Reading a Mixed Surface: A Nanobody Against HypA

The target is the hydrogenase maturation factor HypA from Cyanophyceae, a protein that helps supply nickel to hydrogenase enzymes. The binder is a nanobody, and both chains are numbered sequentially from their first residue.

Target sequence: MAELWLMQNLLETAVNRARQLGAHHIHEIKIQIGAASDVTPESLAQAFEVVKNGTIAQDAHLHSEYLPIVCYCATCNVEFQPIDPLYQCPECHQPYCEIRQGQELELNDLEIS

Starting binder sequence: QVQLQESGGGLVQAGGSLRLSCAASRSRGVILSTNWYRQPPGMQRELVATITFNGITNYADSVKGRFTISRDRARNTVYLQMNSLKPEDTGVYYCNAVIYYSREGLTLDYWGQGTQVTVSS

Predicted complex (target, then binder):
């Protein structure tokens, strides 16, 4: 399941960062999830409960920050946050505008000791 | 539908350098990895370098130490810096993106059109 693989890789990044800082435990992991990734906080939380075992994060809590989709209409030269599933430009109504933000899936912060 | 655009290929003398670019259109889903393949004349396509969504890189033994894959997240672009080029590095270089669509539970491969690299002796 790709969510397990994704979460394993995020956790590896968190553990490596924590060890570089001299930490022995991770208490919280904060990630950013872009709305365009289609990955849900719930699916990553489920994956986290599986992959955290046997690591310095085994007692940690996973927290997610959800970021909005930002699109661009080249015809109108405007950025907008779409309100519809077709990503229509609010000025010319052209669908399928370019996604400029919302694909984030990144480690944001750690609480360690 | 993701579109991949390669650039930066060309003719170079042995020992020279080239930098390839692979610009990806943004779309829904997660790019699990972006990969460079090459197809030497008369041979099958072979994997050259990989970069994962969290920045882990891997290289074919034949290019290790000479090629470097990197990513510019703001431009949604992956680069292949090719140093100390050899005639054996000649071929068409293809960008490949592996994308996971969580809603569909599907993983799909996307390919660029390729860019020619020719290394003369």
């Amino acid at each position: 399941m790709a969510e397990l693989w994704l979460m394993q890789n995020l956790l590896e990044t968190a553990v490596n960062r924590a060890r570089q800082l001299g930490a022995h435990h991770i208490h919280e992991i904060k990630i950013q999830i872009g709305a365009a990734s289609d990955v849900t906080p719930e699916s990553l939380a489920q994956a986290f409960e599986v992959v955290k075992n046997g690591t310095i994060a085994q007692d940690a809590h996973l927290h997610s920050e959800y970021l909005p989709i930002v699109c661009y209409c080249a015809t109108c030269n405007v950025e907008f946050q779409p309100i519809d599933p077709l990503y229509q430009c609010p000025e010319c109504h052209q669908p399928y505008c370019e996604i400029r933000q919302g694909q984030e899936l990144e480690l944001n912060d750690l609480e360690i000791s | 539908q993701v579109q991949l655009q390669e650039s930066g290929g060309g003719l170079v003398q042995a020992g020279g350098s080239l930098r390839l670019s692979c610009a990806a259109s943004r779309s829904r889903g997660v790019i699990l990895s972006t990969n460079w393949y090459r197809q030497p004349p008369g041979m099958q396509r072979e994997l050259v370098a990989t970069i994962t969504f969290n920045g882990i890189t891997n290289y074919a033994d034949s290019v290790k130490g000479r090629f470097t894959i990197s990513r510019d997240r703001a431009r949604n672009t992956v680069y292949l810096q090719m140093n100390s080029l050899k005639p054996e590095d000649t071929g068409v270089y293809y960008c490949n993106a592996v994308i996971y669509y969580s809603r569909e539970g599907l993983t799909l491969d996307y390919w660029g059109q390729g860019t020619q690299v020719t290394v003369s002796s």

The chemical problem is a mixed surface. Greasy target residues (W5, L6, L10, L105) lie close to acidic ones (E3, D38, E106), with polar Q103 and stretches of exposed backbone nearby. A binder has to cover the first group without leaving the second unsatisfied. In the starting model, binder F53 in CDR2 covers much of the greasy patch, binder R28 in CDR1 and R103 in CDR3 form salt bridges with target D38, framework R73 pairs with E106, and Y100 in CDR3 meets E3.

Structures and effects alike are computed, the effects by comparing predicted interfaces; nothing here is measured. Each round edits the parent sequence, which changes only when an edit improves on it. Try to guess each answer before reading it.

1. Q: What happens when two neighboring CDR2 residues change together, F53I and N54L? A: The pair is predicted to be strongly deleterious, and the parent sequence stays. In the parent, F53 lies against target W5, L6, N9, L10 and L105, while the N54 side chain hydrogen-bonds to the backbone of N9. With both edits the model no longer places the interface with confidence, so there are no new contacts to read. Losing an aromatic ring and a polar group may both matter, but this round cannot separate them.

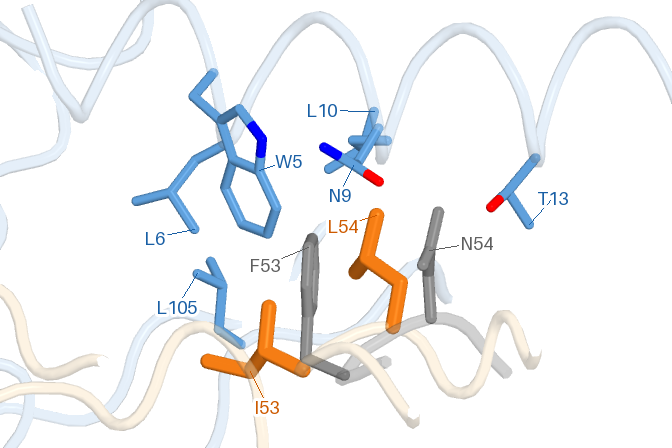
F53I and N54L near target W5, L6, N9, L10, T13 and L105, with the old side chains gray, the new ones orange and the target blue. Only one of the repeated predictions is pictured each time, with dashes for its possible hydrogen bonds; the text goes by what most predictions agree on, which may be fewer bonds.

2. Q: In CDR1, how does R28I fare? A: The modelled interaction gets much weaker, and the parent sequence is kept. R28 forms a salt bridge with target D38, hydrogen-bonds to Y87 and touches A36. The variant has no reliably modelled interface. A likely reason is that isoleucine has no charge to offer D38.

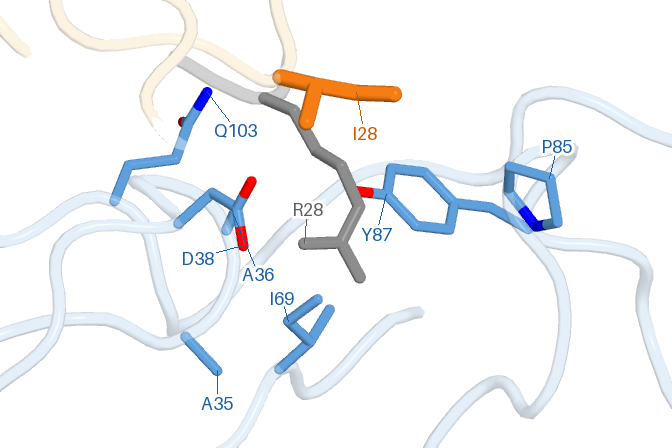
R28I, with target residues including A36, D38 and Y87.

3. Q: In CDR3, what does S102P do? A: It is predicted to bind more tightly, and it becomes the new parent sequence. S102 hydrogen-bonds to target E3 and touches D38 and V39. P102 gives up the hydrogen bond but keeps both neighbors, and binder R26 gains a hydrogen bond to the backbone of I99. Proline's stiffness may help hold the loop, though the contacts alone do not prove it.

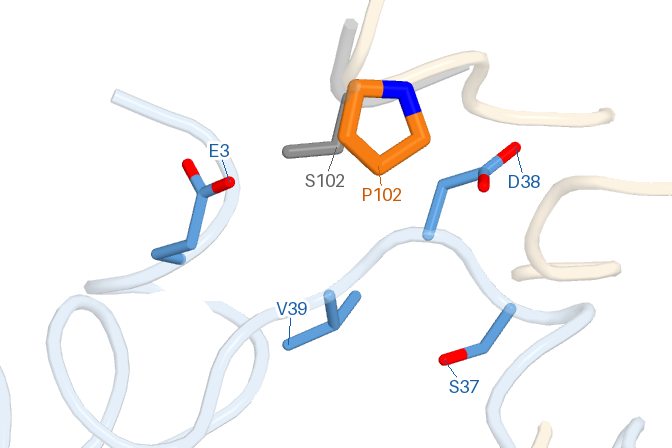
S102P beside target E3, S37, D38 and V39.

4. Q: What if CDR1 and CDR2 change together, through R28Y and F53L? A: The pair is predicted to destabilize the complex severely, so the parent sequence stands. R28 holds D38 by a salt bridge and also hydrogen-bonds to Y87 and to the backbone of A35; F53 covers W5, L6, N9, L10 and L105. Neither replacement is placed with confidence. Tyrosine lacks arginine's positive charge and leucine lacks phenylalanine's ring, but the blame cannot be divided.

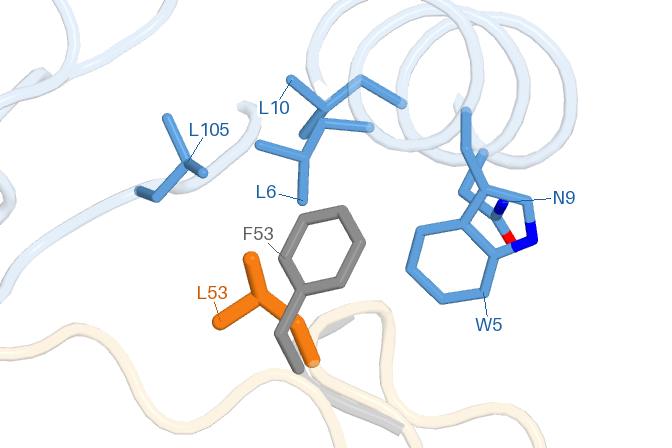
F53L laid onto the earlier design's pose, with target W5, L6, N9, L10 and L105.

5. Q: Still in CDR3, what follows from P102S, which restores the original serine, together with L106E? A: The combination is predicted to be highly damaging, and P102 and L106 remain in the parent sequence. S102 recovers its hydrogen bond to target E3, yet R26 loses its hydrogen bonds to Q103 and the I99 backbone, and R28 loses one to the A35 backbone. Round 3 favored proline over serine, but only by a plain margin, so L106E probably adds harm. Position 106 has no steady target contact in either version, so the contacts do not show how.

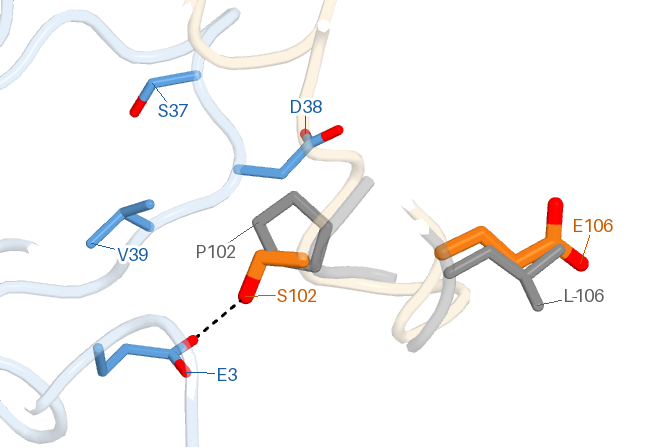
P102S and L106E, with target E3, S37, D38 and V39.

6. Q: What does Y100F, the removal of a single hydroxyl in CDR3, do? A: The modelled interaction gets weaker, and Y100 is retained. Both side chains rest against target A2 and E3, but only tyrosine hydrogen-bonds to E3. Since the ring remains, the lost hydrogen bond is the likely cost.

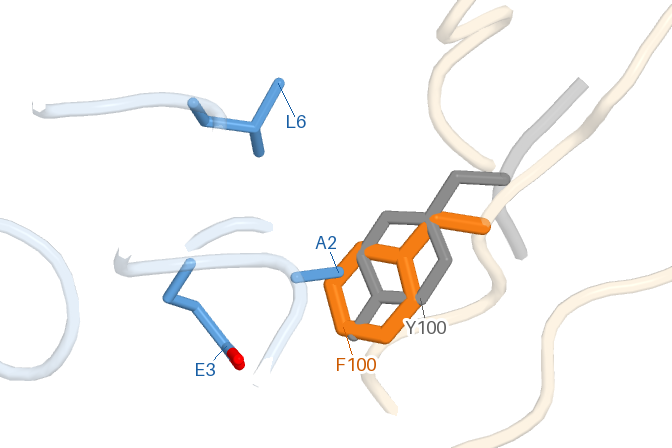
Y100F next to target A2, E3 and L6.

7. Q: Does the picture change when Y100F is joined by T34E in CDR1? A: The pair is predicted to be deleterious, and the parent sequence is unchanged. F100 again keeps its contact with A2 and E3 without the hydrogen bond to E3. Position 34 has no steady target contact before or after. Y100F alone is already unfavorable, so it may account for the result; T34E shows no sign of a rescue.

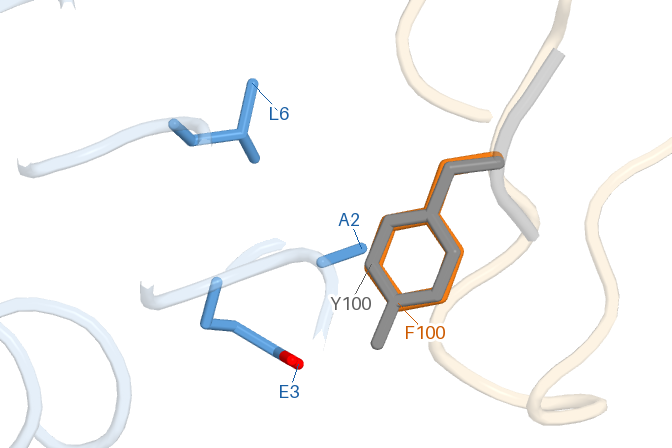
Y100F, from the pair with T34E, beside target A2, E3 and L6.

8. Q: What does a charged side chain do at the center of CDR2, in F53R? A: It is predicted to bind far more weakly, and F53 stays in the parent sequence. Phenylalanine sits among W5, L6, N9, L10 and L105, whereas the arginine variant has no trustworthy placement. Positive charge probably suits this largely greasy patch poorly.

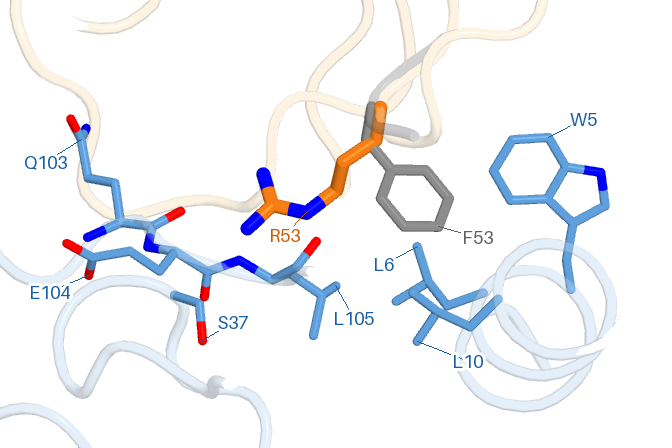
F53R laid onto the earlier design's pose, with target residues including W5, L6, L10 and L105.

9. Q: At the start of CDR1, what is the effect of R26N? A: The edit is predicted to be neutral, and the parent sequence keeps R26. The arginine hydrogen-bonds to Q103 and to the backbone of I99, and touches both residues. N26 keeps only the contact with I99, and R28 loses some of its contact with D38. Those losses carry little predicted penalty, which suggests that R26's contacts contribute modestly.

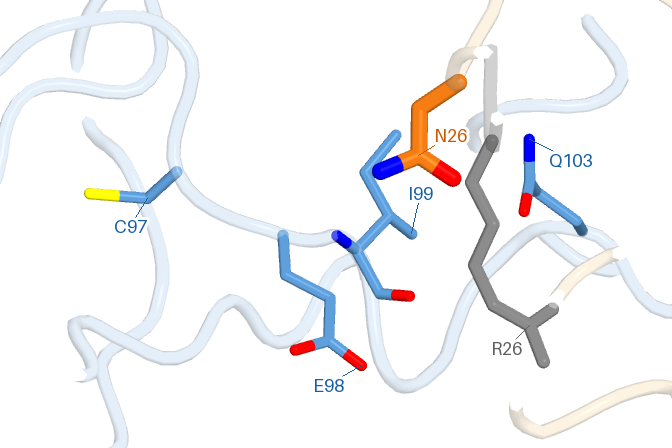
R26N near target C97, E98, I99 and Q103.

10. Q: What do V30I in CDR1 and Y100N in CDR3 do together? A: Together they are predicted to be severely damaging, and neither is adopted. V30 touches target S37 and L105, and Y100 meets A2 and E3 with a hydrogen bond to E3. The new interface is not modelled with confidence. Loss of the tyrosine ring may contribute, but V30I was not tested alone.

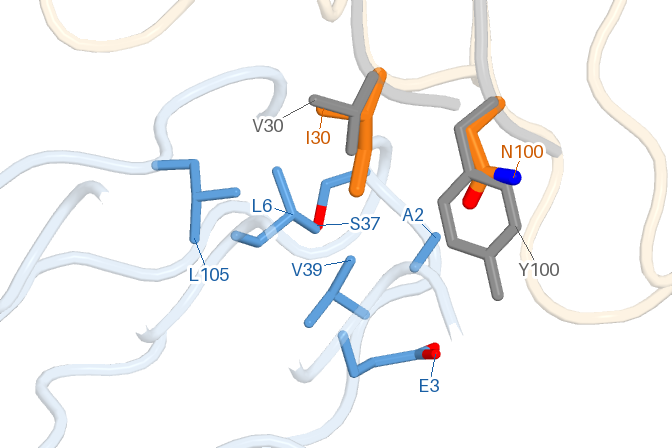
V30I and Y100N laid onto the earlier design's pose, with target residues including E3, S37 and L105.

11. Q: In CDR1, how does the much longer side chain of S27R fare? A: It is predicted to be tolerated, with no real change, so the parent sequence keeps S27. The hydrogen bond to target Q103 comes from the binder's backbone at this position, and it survives. R26 loses its contact with Q103. The persistence of that backbone link may explain why the swap matters so little.

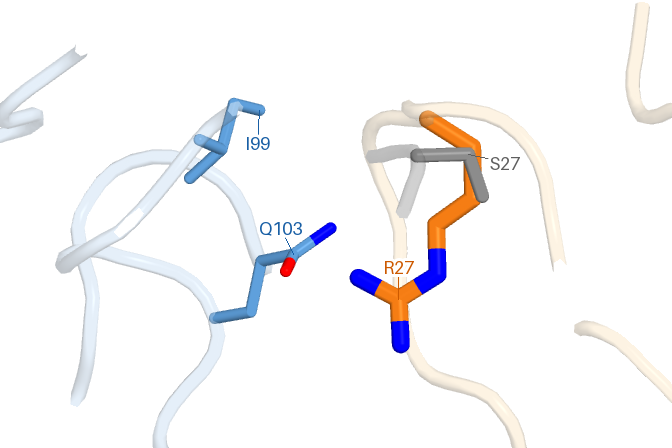
S27R beside target I99 and Q103.

12. Q: Position 26 again: what does R26Y do? A: It is predicted to be advantageous, and Y26 enters the parent sequence. The arginine's hydrogen bonds to Q103 and the I99 backbone go, but Y26 rests against Q103 and bonds to it through its own backbone. Nearby, the S27 backbone hydrogen bond moves from Q103 to Y87, and Q1 reaches Y96. Tyrosine's broad ring may suit this edge better than arginine or asparagine.

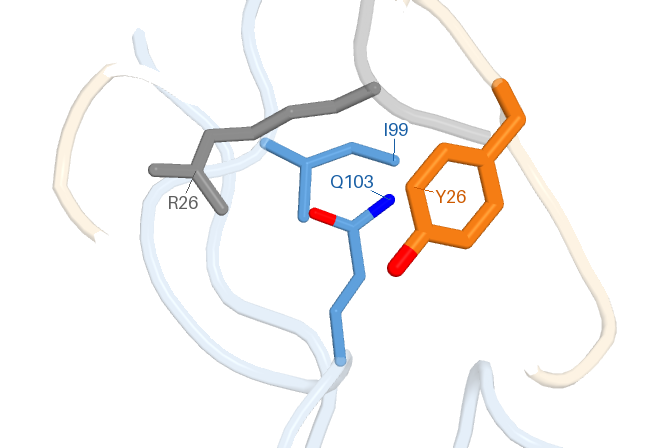
R26Y, with target I99 and Q103.

13. Q: What if the side chain at position 28 is removed altogether, by R28G? A: The complex is predicted to be strongly destabilized, and R28 stays. Its salt bridge with target D38 and hydrogen bond to Y87 have no replacement, and the variant's interface cannot be placed reliably. Glycine offers neither charge nor reach, a plausible cause.

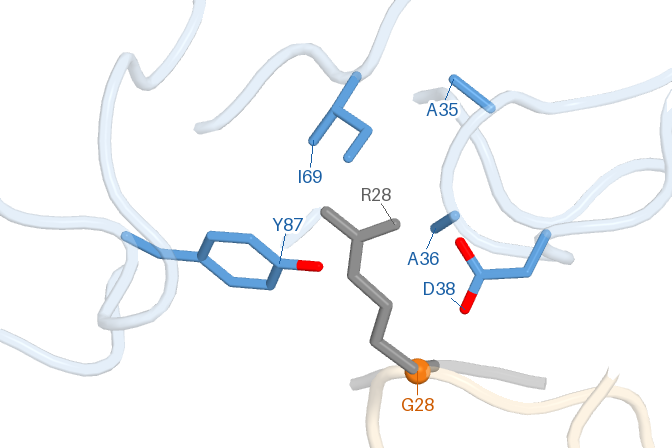
R28G laid onto the earlier design's pose, with target residues including A36, D38 and Y87.

14. Q: What comes of S27M in CDR1 combined with T52L in CDR2? A: The modelled interaction gets stronger, and both edits join the parent sequence. S27 meets only Y87, whereas M27 lies against L86, Y87 and Y96 and keeps the backbone hydrogen bond to Y87. T52 has only a marginal contact with W5, while L52 rests firmly against it. Q1 loses its contact with Y96. Greater greasy contact probably helps, but the two contributions are not separated.

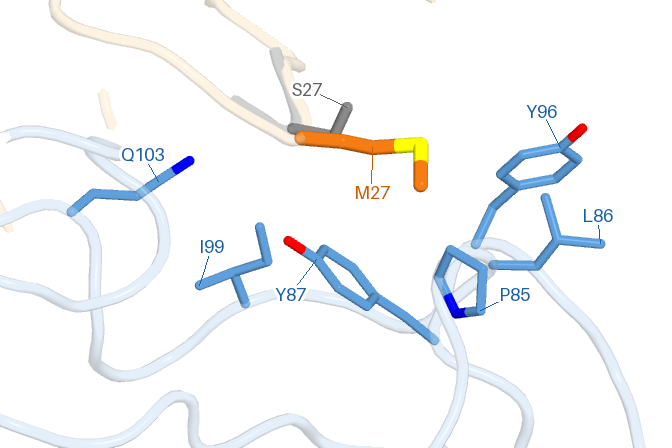
S27M among target P85, L86, Y87, Y96, I99 and Q103.

15. Q: How does CDR1 respond to G29R? A: The edit is predicted to be highly deleterious, and G29 is kept. Glycine's backbone hydrogen-bonds to the backbone of target A36. The arginine variant has no dependable pose, perhaps because there is little room for a large side chain where the two backbones meet.

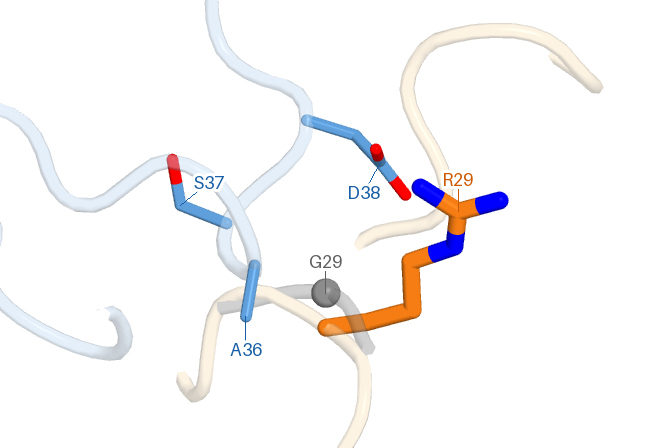
G29R laid onto the earlier design's pose, with target A36, S37 and D38.

16. Q: Does a long, uncharged side chain serve at position 28, as in R28M? A: It is predicted to bind more weakly, and the parent sequence retains R28. The salt bridge with D38 is lost; M28 touches A36 instead, and M27 loses its contact with L86. The missing positive charge is the likeliest reason.

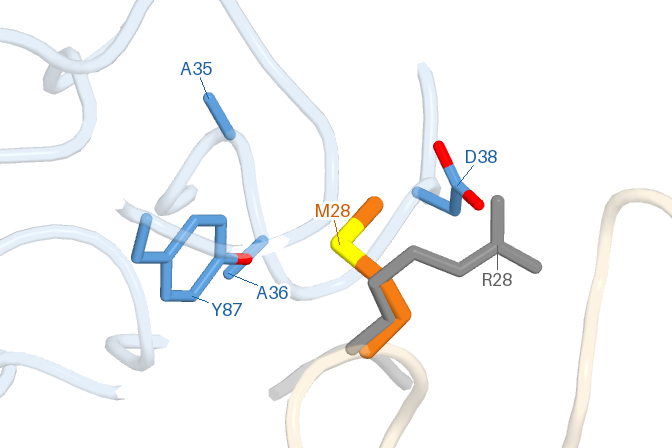
R28M near target A35, A36, D38 and Y87.

17. Q: What happens when neighbors change together, as R28Y and G29L? A: The pair is predicted to be severely damaging, and the parent sequence remains. R28 provides the salt bridge with D38, and G29 the backbone link to A36; neither new residue is confidently placed. Lost charge and added bulk are both plausible causes, and this round cannot rank them.

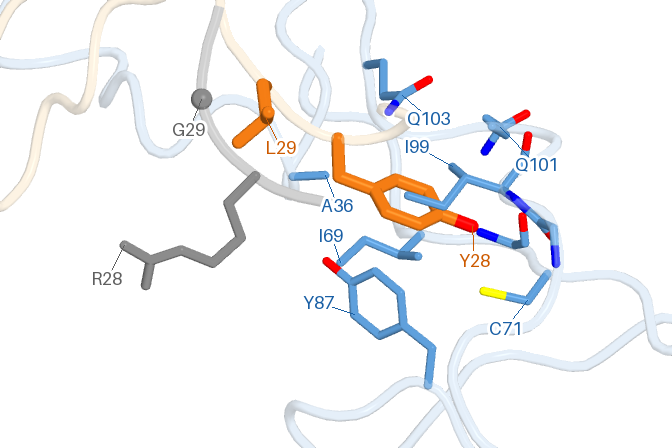
R28Y and G29L laid onto the earlier design's pose, with target residues including A36, Y87 and Q103.

18. Q: Finally, what do R28Y and F53W do together? A: The predicted interaction becomes much weaker, and neither edit is kept. The parent's salt bridge from R28 to D38 and the broad contact of F53 with W5, L6, N9, L10 and L105 are no longer modelled reliably. Tyrosine lacks the charge to pair with D38, while tryptophan's larger ring may not fit, though its own effect is not isolated.

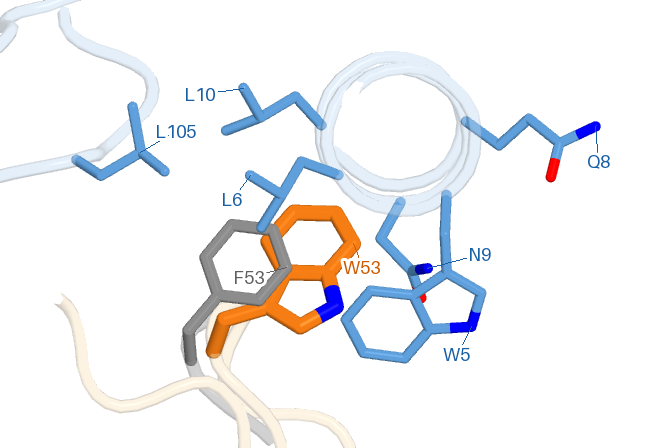
F53W laid onto the earlier design's pose, with target residues including W5, L6, L10 and L105.

The best design overall is therefore the parent sequence from round 14, carrying R26Y, S27M, T52L and S102P. It is predicted to bind far more tightly than the start, and its interface is modelled with confidence.

Final binder sequence: QVQLQESGGGLVQAGGSLRLSCAASYMRGVILSTNWYRQPPGMQRELVATILFNGITNYADSVKGRFTISRDRARNTVYLQMNSLKPEDTGVYYCNAVIYYPREGLTLDYWGQGTQVTVSS

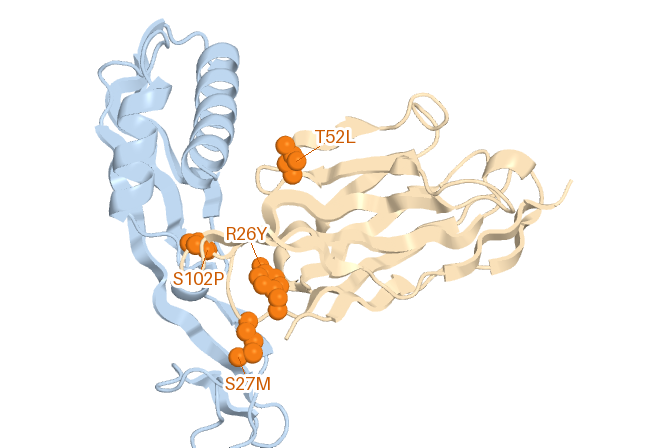
The whole final complex, with the target pale blue, the binder pale orange and the side chains that differ from the start as orange spheres.

What does this target want from a binder? The predictions favor an aromatic anchor at position 53, where phenylalanine covers W5, L6, L10 and L105. Arginine there is damaging on its own; isoleucine, leucine and tryptophan failed only alongside other edits, so their verdicts are less certain. Position 28 calls for a positive charge facing D38: isoleucine, glycine and methionine all weaken the predicted complex, methionine less severely. Position 29 favors glycine beside the A36 backbone, and a bulky side chain is best avoided.

At position 100, tyrosine offers both a ring and a hydrogen bond to E3, and losing just the hydroxyl has a predicted cost. Proline is preferred over serine at 102. Position 26 is more forgiving: asparagine is neutral and tyrosine better. Greasy side chains at 27 and 52 look useful as a pair, meeting L86, Y87 and Y96 on one side and W5 on the other, although arginine at 27 alone is neutral. V30 and N54 make sensible contacts, but were changed only in failing pairs. R73 and R103 form salt bridges with E106 and D38 and were never varied, so keeping them is a cautious choice, not a tested one.